Biochemist: The target is a Holliday junction resolvase from Nitrososphaerota, possibly just one domain, and the binder is an antibody Fv.

Target: MSYKRGRRLEYEVRDLFASRGWLVVRAAGSKPVDLVCIKGGQAVLVECKYNDRPSHEELEKLSEVSRVSGAKVLLAVRPKYGRLRILDPWTREEYALL

Starting Fv: VH: EVQLVQSGPELKKPGASVKVSCKASGYTYKFDYINWVRQAPGQGLEWMGWILIFNGATTYADDFKGRFVFSLDTSVSTAYLQISSLKAEDTAVYYCERHYYTSNWGQGTLVTVSS VL: DIQVTQSPSSLSASVGDRVTITCITSTDVLNYLNWYQQKPGKVPKLLISGASSLQPGVPSRFSGSGSGTDFTLTISSLQPEDVATYYCLQDWQAPWTFGQGTKVEIK

Predicted complex (target, then binder):
Amino acid sequence: MSYKRGRRLEYEVRDLFASRGWLVVRAAGSKPVDLVCIKGGQAVLVECKYNDRPSHEELEKLSEVSRVSGAKVLLAVRPKYGRLRILDPWTREEYALL
Amino acid sequence: EVQLVQSGPELKKPGASVKVSCKASGYTYKFDYINWVRQAPGQGLEWMGWILIFNGATTYADDFKGRFVFSLDTSVSTAYLQISSLKAEDTAVYYCERHYYTSNWGQGTLVTVSS
Amino acid sequence: DIQVTQSPSSLSASVGDRVTITCITSTDVLNYLNWYQQKPGKVPKLLISGASSLQPGVPSRFSGSGSGTDFTLTISSLQPEDVATYYCLQDWQAPWTFGQGTKVEIK
């Protein structure tokens, strides 16, 4: 059940980034993250989360991905009853997708 | 279980500086926030801000921007709170707290600022 | 900044009473609302994370409910050892915000 919703969320996020001119790669097995987005020589790594807060393991993964890649890491959150939000994983401030 | 041990109580004059330490056992490069929380005598808990263990990034509540500085020394698994230009109203217990994975509190450090 | 309003500021109840404490946030914080207990002279202790998840070792008479902006901590049957000040914390967006606290006493 949550697998289908997580997959739909990944496609929604992919389409959002693509609509803003990003090249989007969905990572096999969601490793290291769900999406790799590339525009103008910059990479943004996006993890998608449906209707829950990230687990300890997910935040550990994102911190390591951030440290190793040096790229911007984002969290795409869709609550059960609410809008898709693209956030900084640590502050939860909204990221302006330009 | 993670243990946080803070430095001992401090008695300071106005205008001085203080550096409170918070040493963690079992510290790694895994994700956590280190929160700093103030509690003035007889008052409630006041979130001061956090520092991220994995990259040292900080966030401060508005009332704590300026004289309050968080830092890390990962080589000794220790977080620090430095308060400069101490004022009498800085008299409080200062807690560190490892947040998100679990909630582990240091024992608190009383800082007393008096003439 | 997200404002958190906790009520009541204090209450006095008898052993066995049901006690309810509320926190209301100025904006939607999803389930990012935690409850802490601070007994006199002690460090704070997390009781409930994520609005409703009871921490290991916390008595089952404690429960949390709510999401979005309205949150409740309930003690189903107050015990003498529950004399403490209770705080909520929103940890959705920085700056994170504690409620003002609710001092619980026994009549």

Where is the site?

Structural biologist: It spans a helix bearing His56, Leu59, Glu60 and Ser63, nearby strands, and loops carrying Arg53, Pro79, Trp90 and Arg92. Binder residues are marked VH or VL, numbered sequentially along each chain; unmarked residues are the target's. Every structure and binding effect here is computed, not measured.

Biochemist: Take VH L52I and Y101P with VL D91Y. VH Leu52 touches Trp90, VH Tyr101 touches His56, and VL Asp91 salt-bridges Arg53 while its backbone hydrogen-bonds Arg92. Does this variant gain or lose predicted affinity?

Structural biologist: It loses heavily, and no reliable pose emerges. Removing the charge opposite Arg53 may hurt, but the mutations can't be separated.

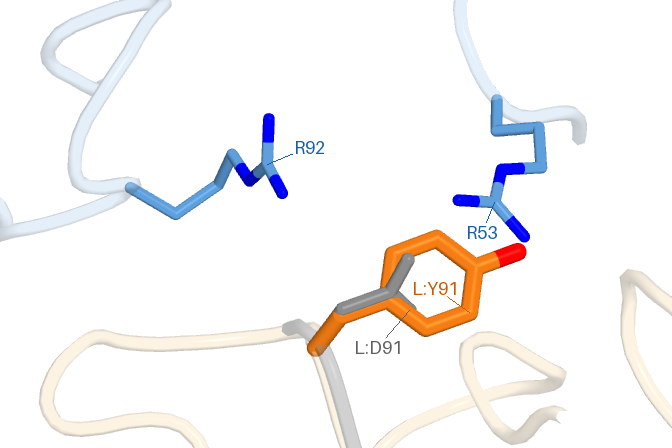
VL D91Y by Arg53 and Arg92, with old side chains gray, new ones orange and target residues blue. Throughout, dashed lines are the polar contacts of just the one model drawn; only those that persist from model to model count as bonds in the text.

Biochemist: VH Tyr29 has no steady contact, VL Leu30 rests on Pro79, and VL Asp91 pairs with Arg53. What happens with VH Y29F plus VL L30I and D91E?

Structural biologist: Predicted binding weakens. VL Glu91 keeps the salt bridge and VL Ile30 adds Asn51 and Asp52, but the pose shifts, and VH Phe31 leaves Leu59, Glu60 and Trp90. That lost packing may be the cost.

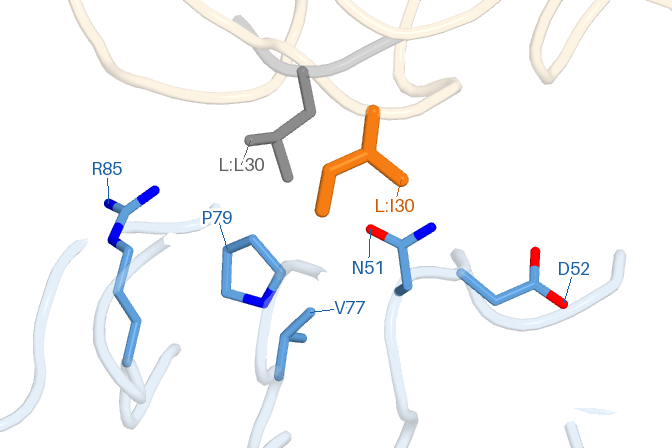
VL L30I with Asn51, Asp52 and Pro79.

Biochemist: Up, down or flat after VL L30I alone, at that Pro79 contact?

Structural biologist: Flat, in the prediction. The isoleucine keeps Pro79 and adds Asn51, so either hydrophobe seems to serve, and the previous loss probably involves the other mutations. The starting design remains the incumbent, our best so far.

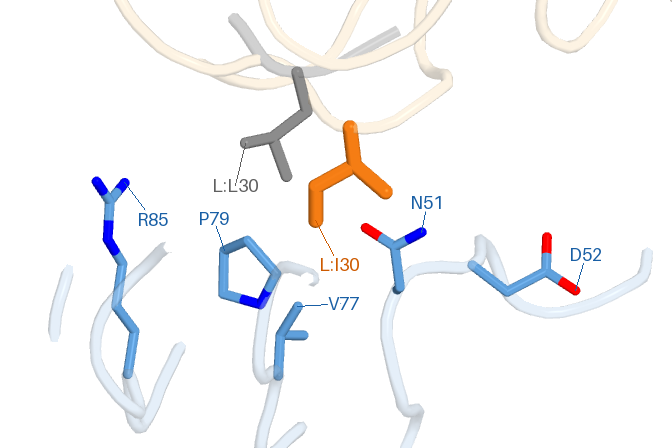
VL L30I near Asn51 and Pro79.

Biochemist: VH Phe54 lies against Ser63 and Trp90. What happens to affinity when F54Y is introduced?

Structural biologist: Predicted affinity falls sharply, with no dependable pose. Perhaps the added hydroxyl can't be accommodated in this setting.

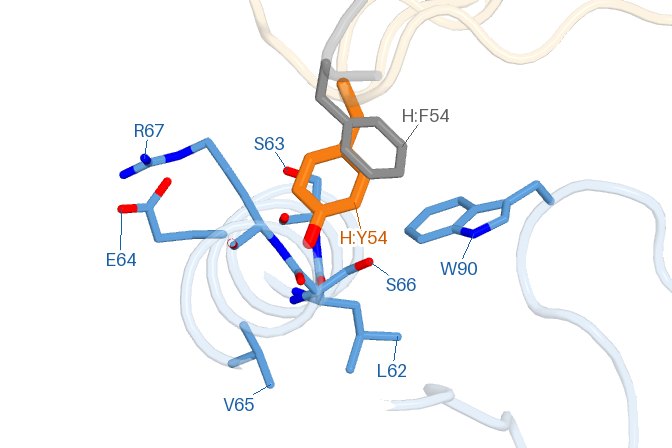
VH F54Y amid Ser63, Arg67 and Trp90.

Biochemist: VH Lys30 touches Glu60, VH Phe54 touches Ser63 and Trp90, and VH Tyr101 touches His56. Do K30R, F54Y and Y101F together impair binding?

Structural biologist: Yes, predicted binding is badly impaired and the pose is uncertain. F54Y does that alone, so we learn little about the others.

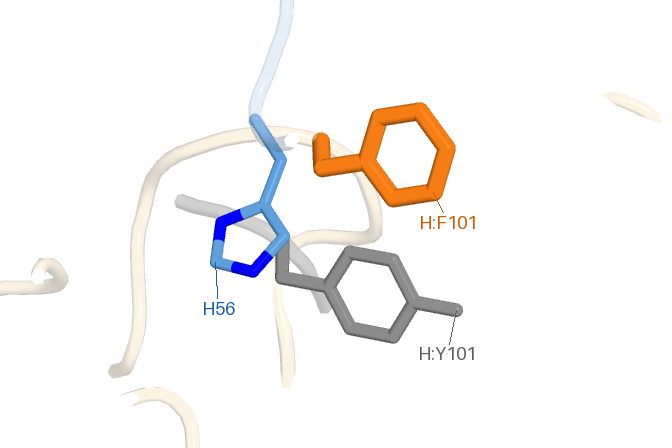
VH Y101F beside His56.

Biochemist: Tell me whether VH Y101E, replacing the ring against His56, gains or loses affinity.

Structural biologist: It gains a great deal in the prediction and becomes the incumbent. VH Glu101 contacts Ser55 and His56, hydrogen-bonding the latter's backbone. VH Asp32 and the VH Phe31 backbone also bond to His56, and VH Tyr100 to Arg53. A carboxylate can accept a backbone hydrogen bond, and probably lets neighboring residues settle closer than the ring does.

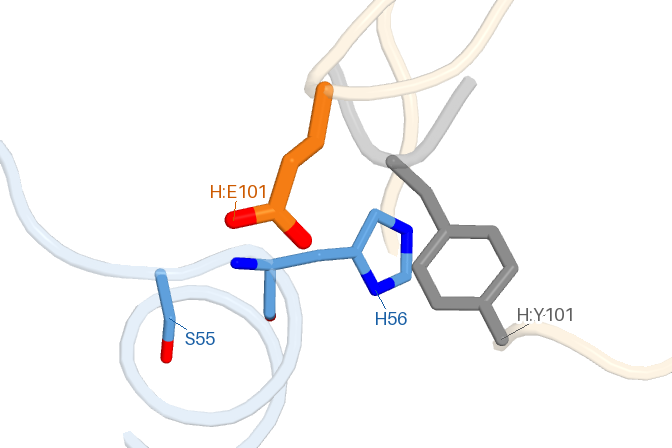
VH Y101E with Ser55 and His56.

Biochemist: VH Phe54 now touches Arg67 as well as Ser63 and Trp90. What happens if we go with F54Y here?

Structural biologist: Predicted binding gets much weaker, again without a trustworthy pose. VH Glu101 apparently isn't enough to make the hydroxyl acceptable.

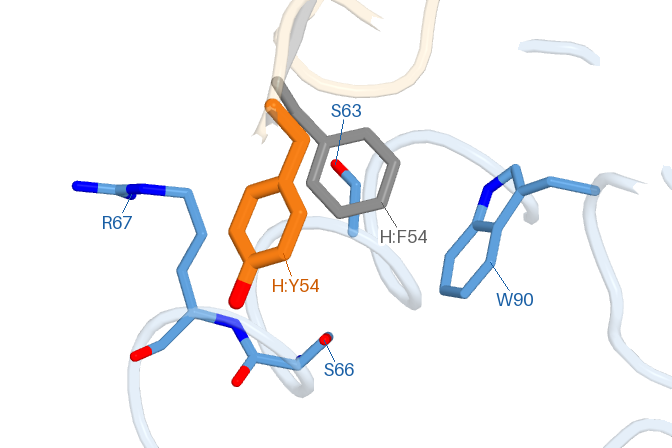
VH F54Y near Ser63, Arg67 and Trp90.

Biochemist: VH Tyr100 lies along Arg53 through His56 and Leu59, hydrogen-bonding Arg53 and the Pro54 backbone. Up, down or flat after Y100S?

Structural biologist: Down, as modelled. The serine only grazes His56, and is presumably too short to cover that surface or reach those partners.

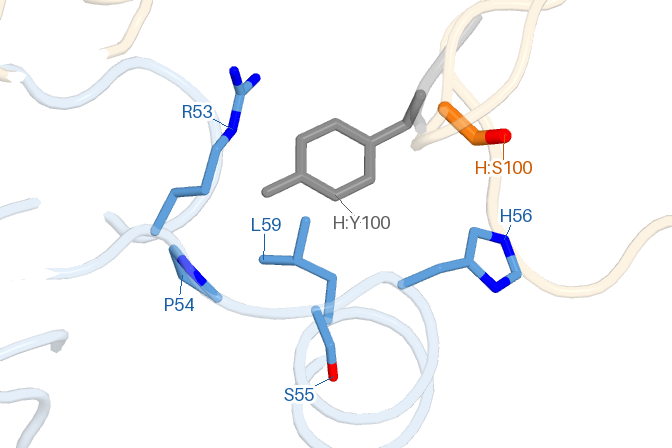
VH Y100S with Arg53, Pro54, His56 and Leu59.

Biochemist: VH Tyr33 packs against Trp90 and hydrogen-bonds its backbone and Arg92. VH Ile53 has no steady contact, and VH Phe54 meets Ser63, Arg67 and Trp90. What happens to affinity with Y33F, I53P and F54Y?

Structural biologist: Predicted affinity rises, and this becomes the incumbent, retaining VH Glu101. VH Phe33 rests on Thr91, while VH Tyr54 packs against Ser63 and Trp90 and hydrogen-bonds Ser63. VL Asp28 gains Pro79 and the Lys80 backbone, though some VH hydrogen bonds go. The non-contacting proline may reshape its loop, or VH Phe33 may let the binder reseat, making room for the tyrosine. Credit belongs to the combination.

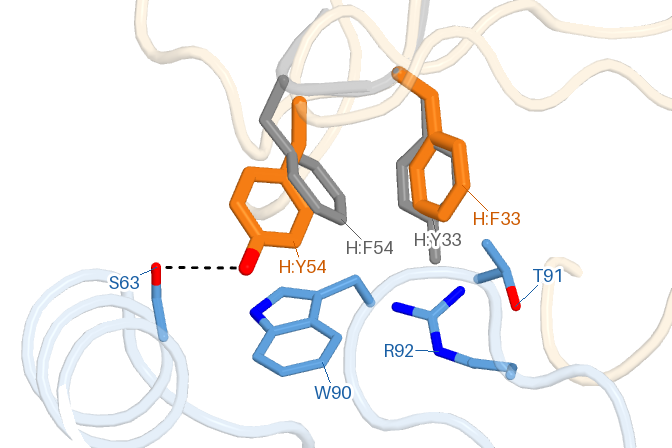
VH F54Y and Y33F with Ser63, Trp90, Thr91 and Arg92.

Biochemist: VH Thr59 brushes Glu93, VH Glu101 now lies against Arg53, and VL Asp91 salt-bridges that arginine. Do VH T59Q and E101R with VL D91W impair binding?

Structural biologist: Yes, severely, by prediction, and no convincing pose remains. Removing two acids beside Arg53 while adding a positive charge plausibly hurts, though no mutation is isolated.

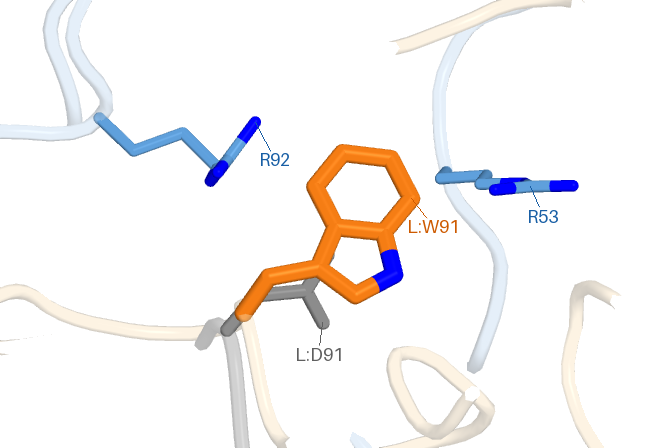
VL D91W by Arg53 and Arg92.

Biochemist: VH Tyr100 covers Arg53, Pro54, His56 and Leu59, bonding to the Pro54 backbone. Does Y100E gain or lose affinity?

Structural biologist: It loses substantially in the model. The glutamate forms salt bridges with Arg53 and Arg92, but the ring's packing disappears, as do hydrogen bonds to Ser63, Lys80 and Asp52 elsewhere. As with serine, the missing ring seems decisive, and charge pairing doesn't compensate.

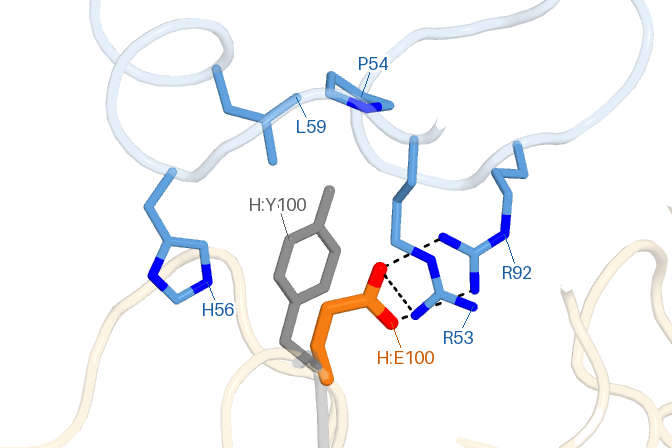
VH Y100E with Arg53, Pro54 and Arg92.

Biochemist: VH Tyr29 touches His56; VH Phe31 spans Leu59, Glu60, Ser63 and Trp90; VH Leu52 touches Trp90. What happens with Y29T, F31R and L52W?

Structural biologist: Predicted binding gets far weaker, and the pose moves. VH Thr29 loses contact, while VH Trp52 covers Trp90 and Thr91. VH Arg31 keeps Trp90 and hydrogen-bonds Ser63 and Ser66, but leaves Leu59 and Glu60. Lost hydrophobic packing or added bulk could each contribute.

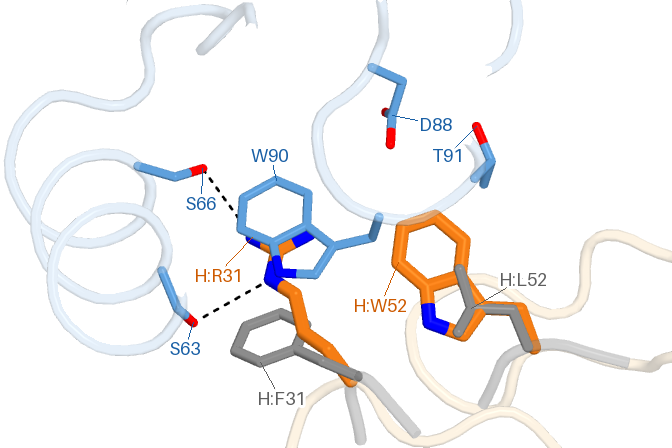
VH F31R and L52W with Ser63, Ser66, Trp90 and Thr91.

Biochemist: Up, down or flat after VH F31G alone, at the ring between the helix and Trp90?

Structural biologist: Far down, in the prediction, with no settled pose. Glycine leaves nothing to fill that space and may also loosen the loop.

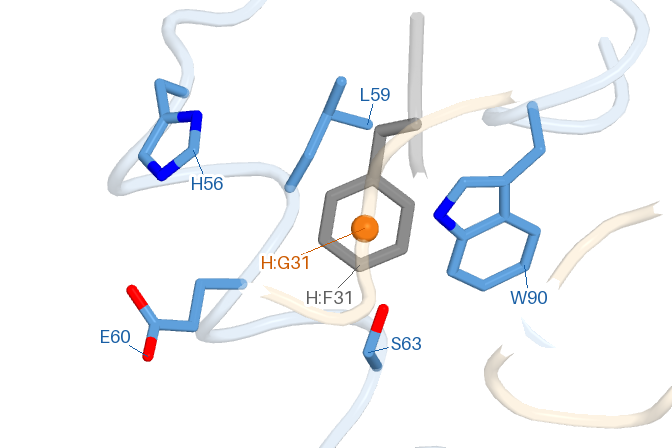
VH F31G with Leu59, Glu60, Ser63 and Trp90.

Biochemist: VH Gly56 makes no steady contact. What happens to affinity when G56L is introduced?

Structural biologist: Predicted affinity holds steady, probably because the leucine doesn't engage the target either. Elsewhere, VL Tyr32 gains a hydrogen bond to the Arg53 backbone and VH Tyr54 loses its bond to Ser63. The incumbent stays.

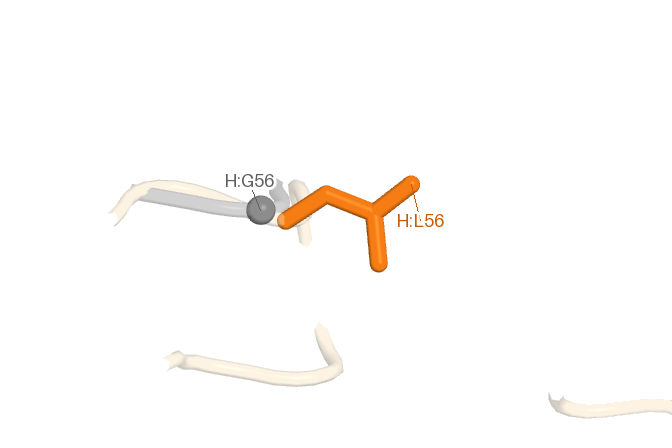
VH G56L, with no target residue near enough to draw.

Biochemist: VH Tyr29 leans on His56. Does Y29Q impair binding?

Structural biologist: No, predicted binding is left about intact, and the incumbent stands. Glutamine also reaches His56, so a ring seems unnecessary. The bond from VH Tyr54 to Ser63 vanishes again, suggesting it matters little.

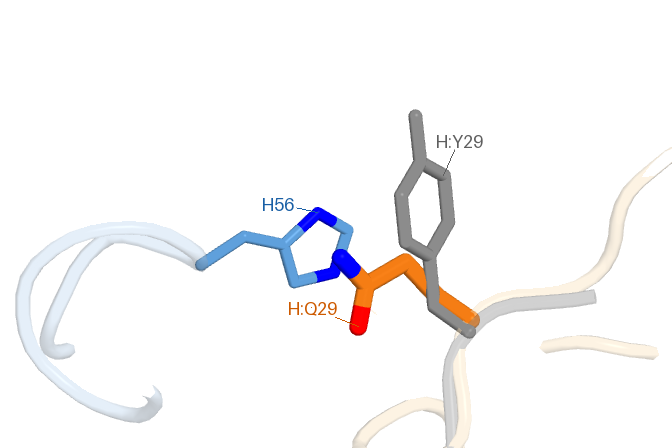
VH Y29Q beside His56.

Biochemist: VH Phe31 bridges the helix and Trp90, VH Phe33 touches Thr91, and VH Glu101 touches Arg53. Tell me whether F31H, F33Y and E101Y together gain or lose affinity.

Structural biologist: They lose a lot of predicted affinity, leaving no credible pose. The variant puts a more polar ring in a hydrophobic contact, undoes the favorable Y101E and reverses part of the triple mutation. Any of these could contribute.

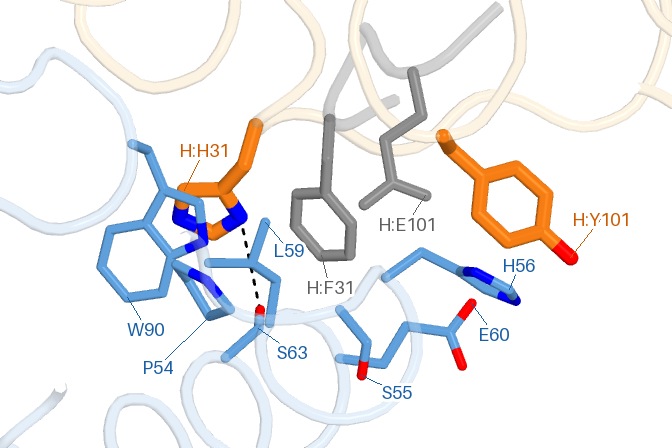
VH F31H and E101Y with His56, Leu59, Ser63 and Trp90.

Biochemist: Which design is best overall?

Structural biologist: The incumbent carrying VH Y33F, I53P, F54Y and Y101E. Its interface is confidently modelled, and its predicted binding is far better than at the start.

Final Fv: VH: EVQLVQSGPELKKPGASVKVSCKASGYTYKFDFINWVRQAPGQGLEWMGWILPYNGATTYADDFKGRFVFSLDTSVSTAYLQISSLKAEDTAVYYCERHYETSNWGQGTLVTVSS VL: DIQVTQSPSSLSASVGDRVTITCITSTDVLNYLNWYQQKPGKVPKLLISGASSLQPGVPSRFSGSGSGTDFTLTISSLQPEDVATYYCLQDWQAPWTFGQGTKVEIK

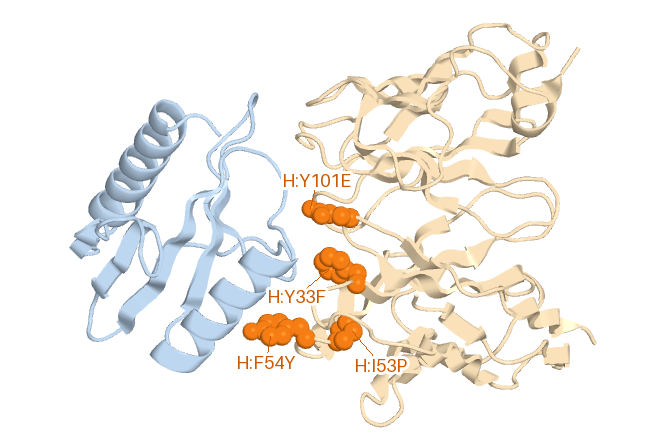
The final complex, target pale blue and binder pale orange, with side chains that differ from the start as orange spheres.

Biochemist: So what does this target want from a binder?

Structural biologist: The predictions favor phenylalanine at VH 31, between the helix and Trp90, and tyrosine at VH 100, across Pro54, His56 and Leu59. They favor glutamate over tyrosine at VH 101, near Arg53 and His56. VL Asp91 pairing with Arg53 and VH Leu52 against Trp90 look worth keeping, though neither is changed alone. Tyrosine at VH 54 is favored only in the company of VH Phe33 and Pro53. VH 29, VH 56 and VL 30 tolerate the single mutations tried. Avoid shrinking the rings at VH 31 and 100, trading their packing for charge, or stripping the acids around Arg53.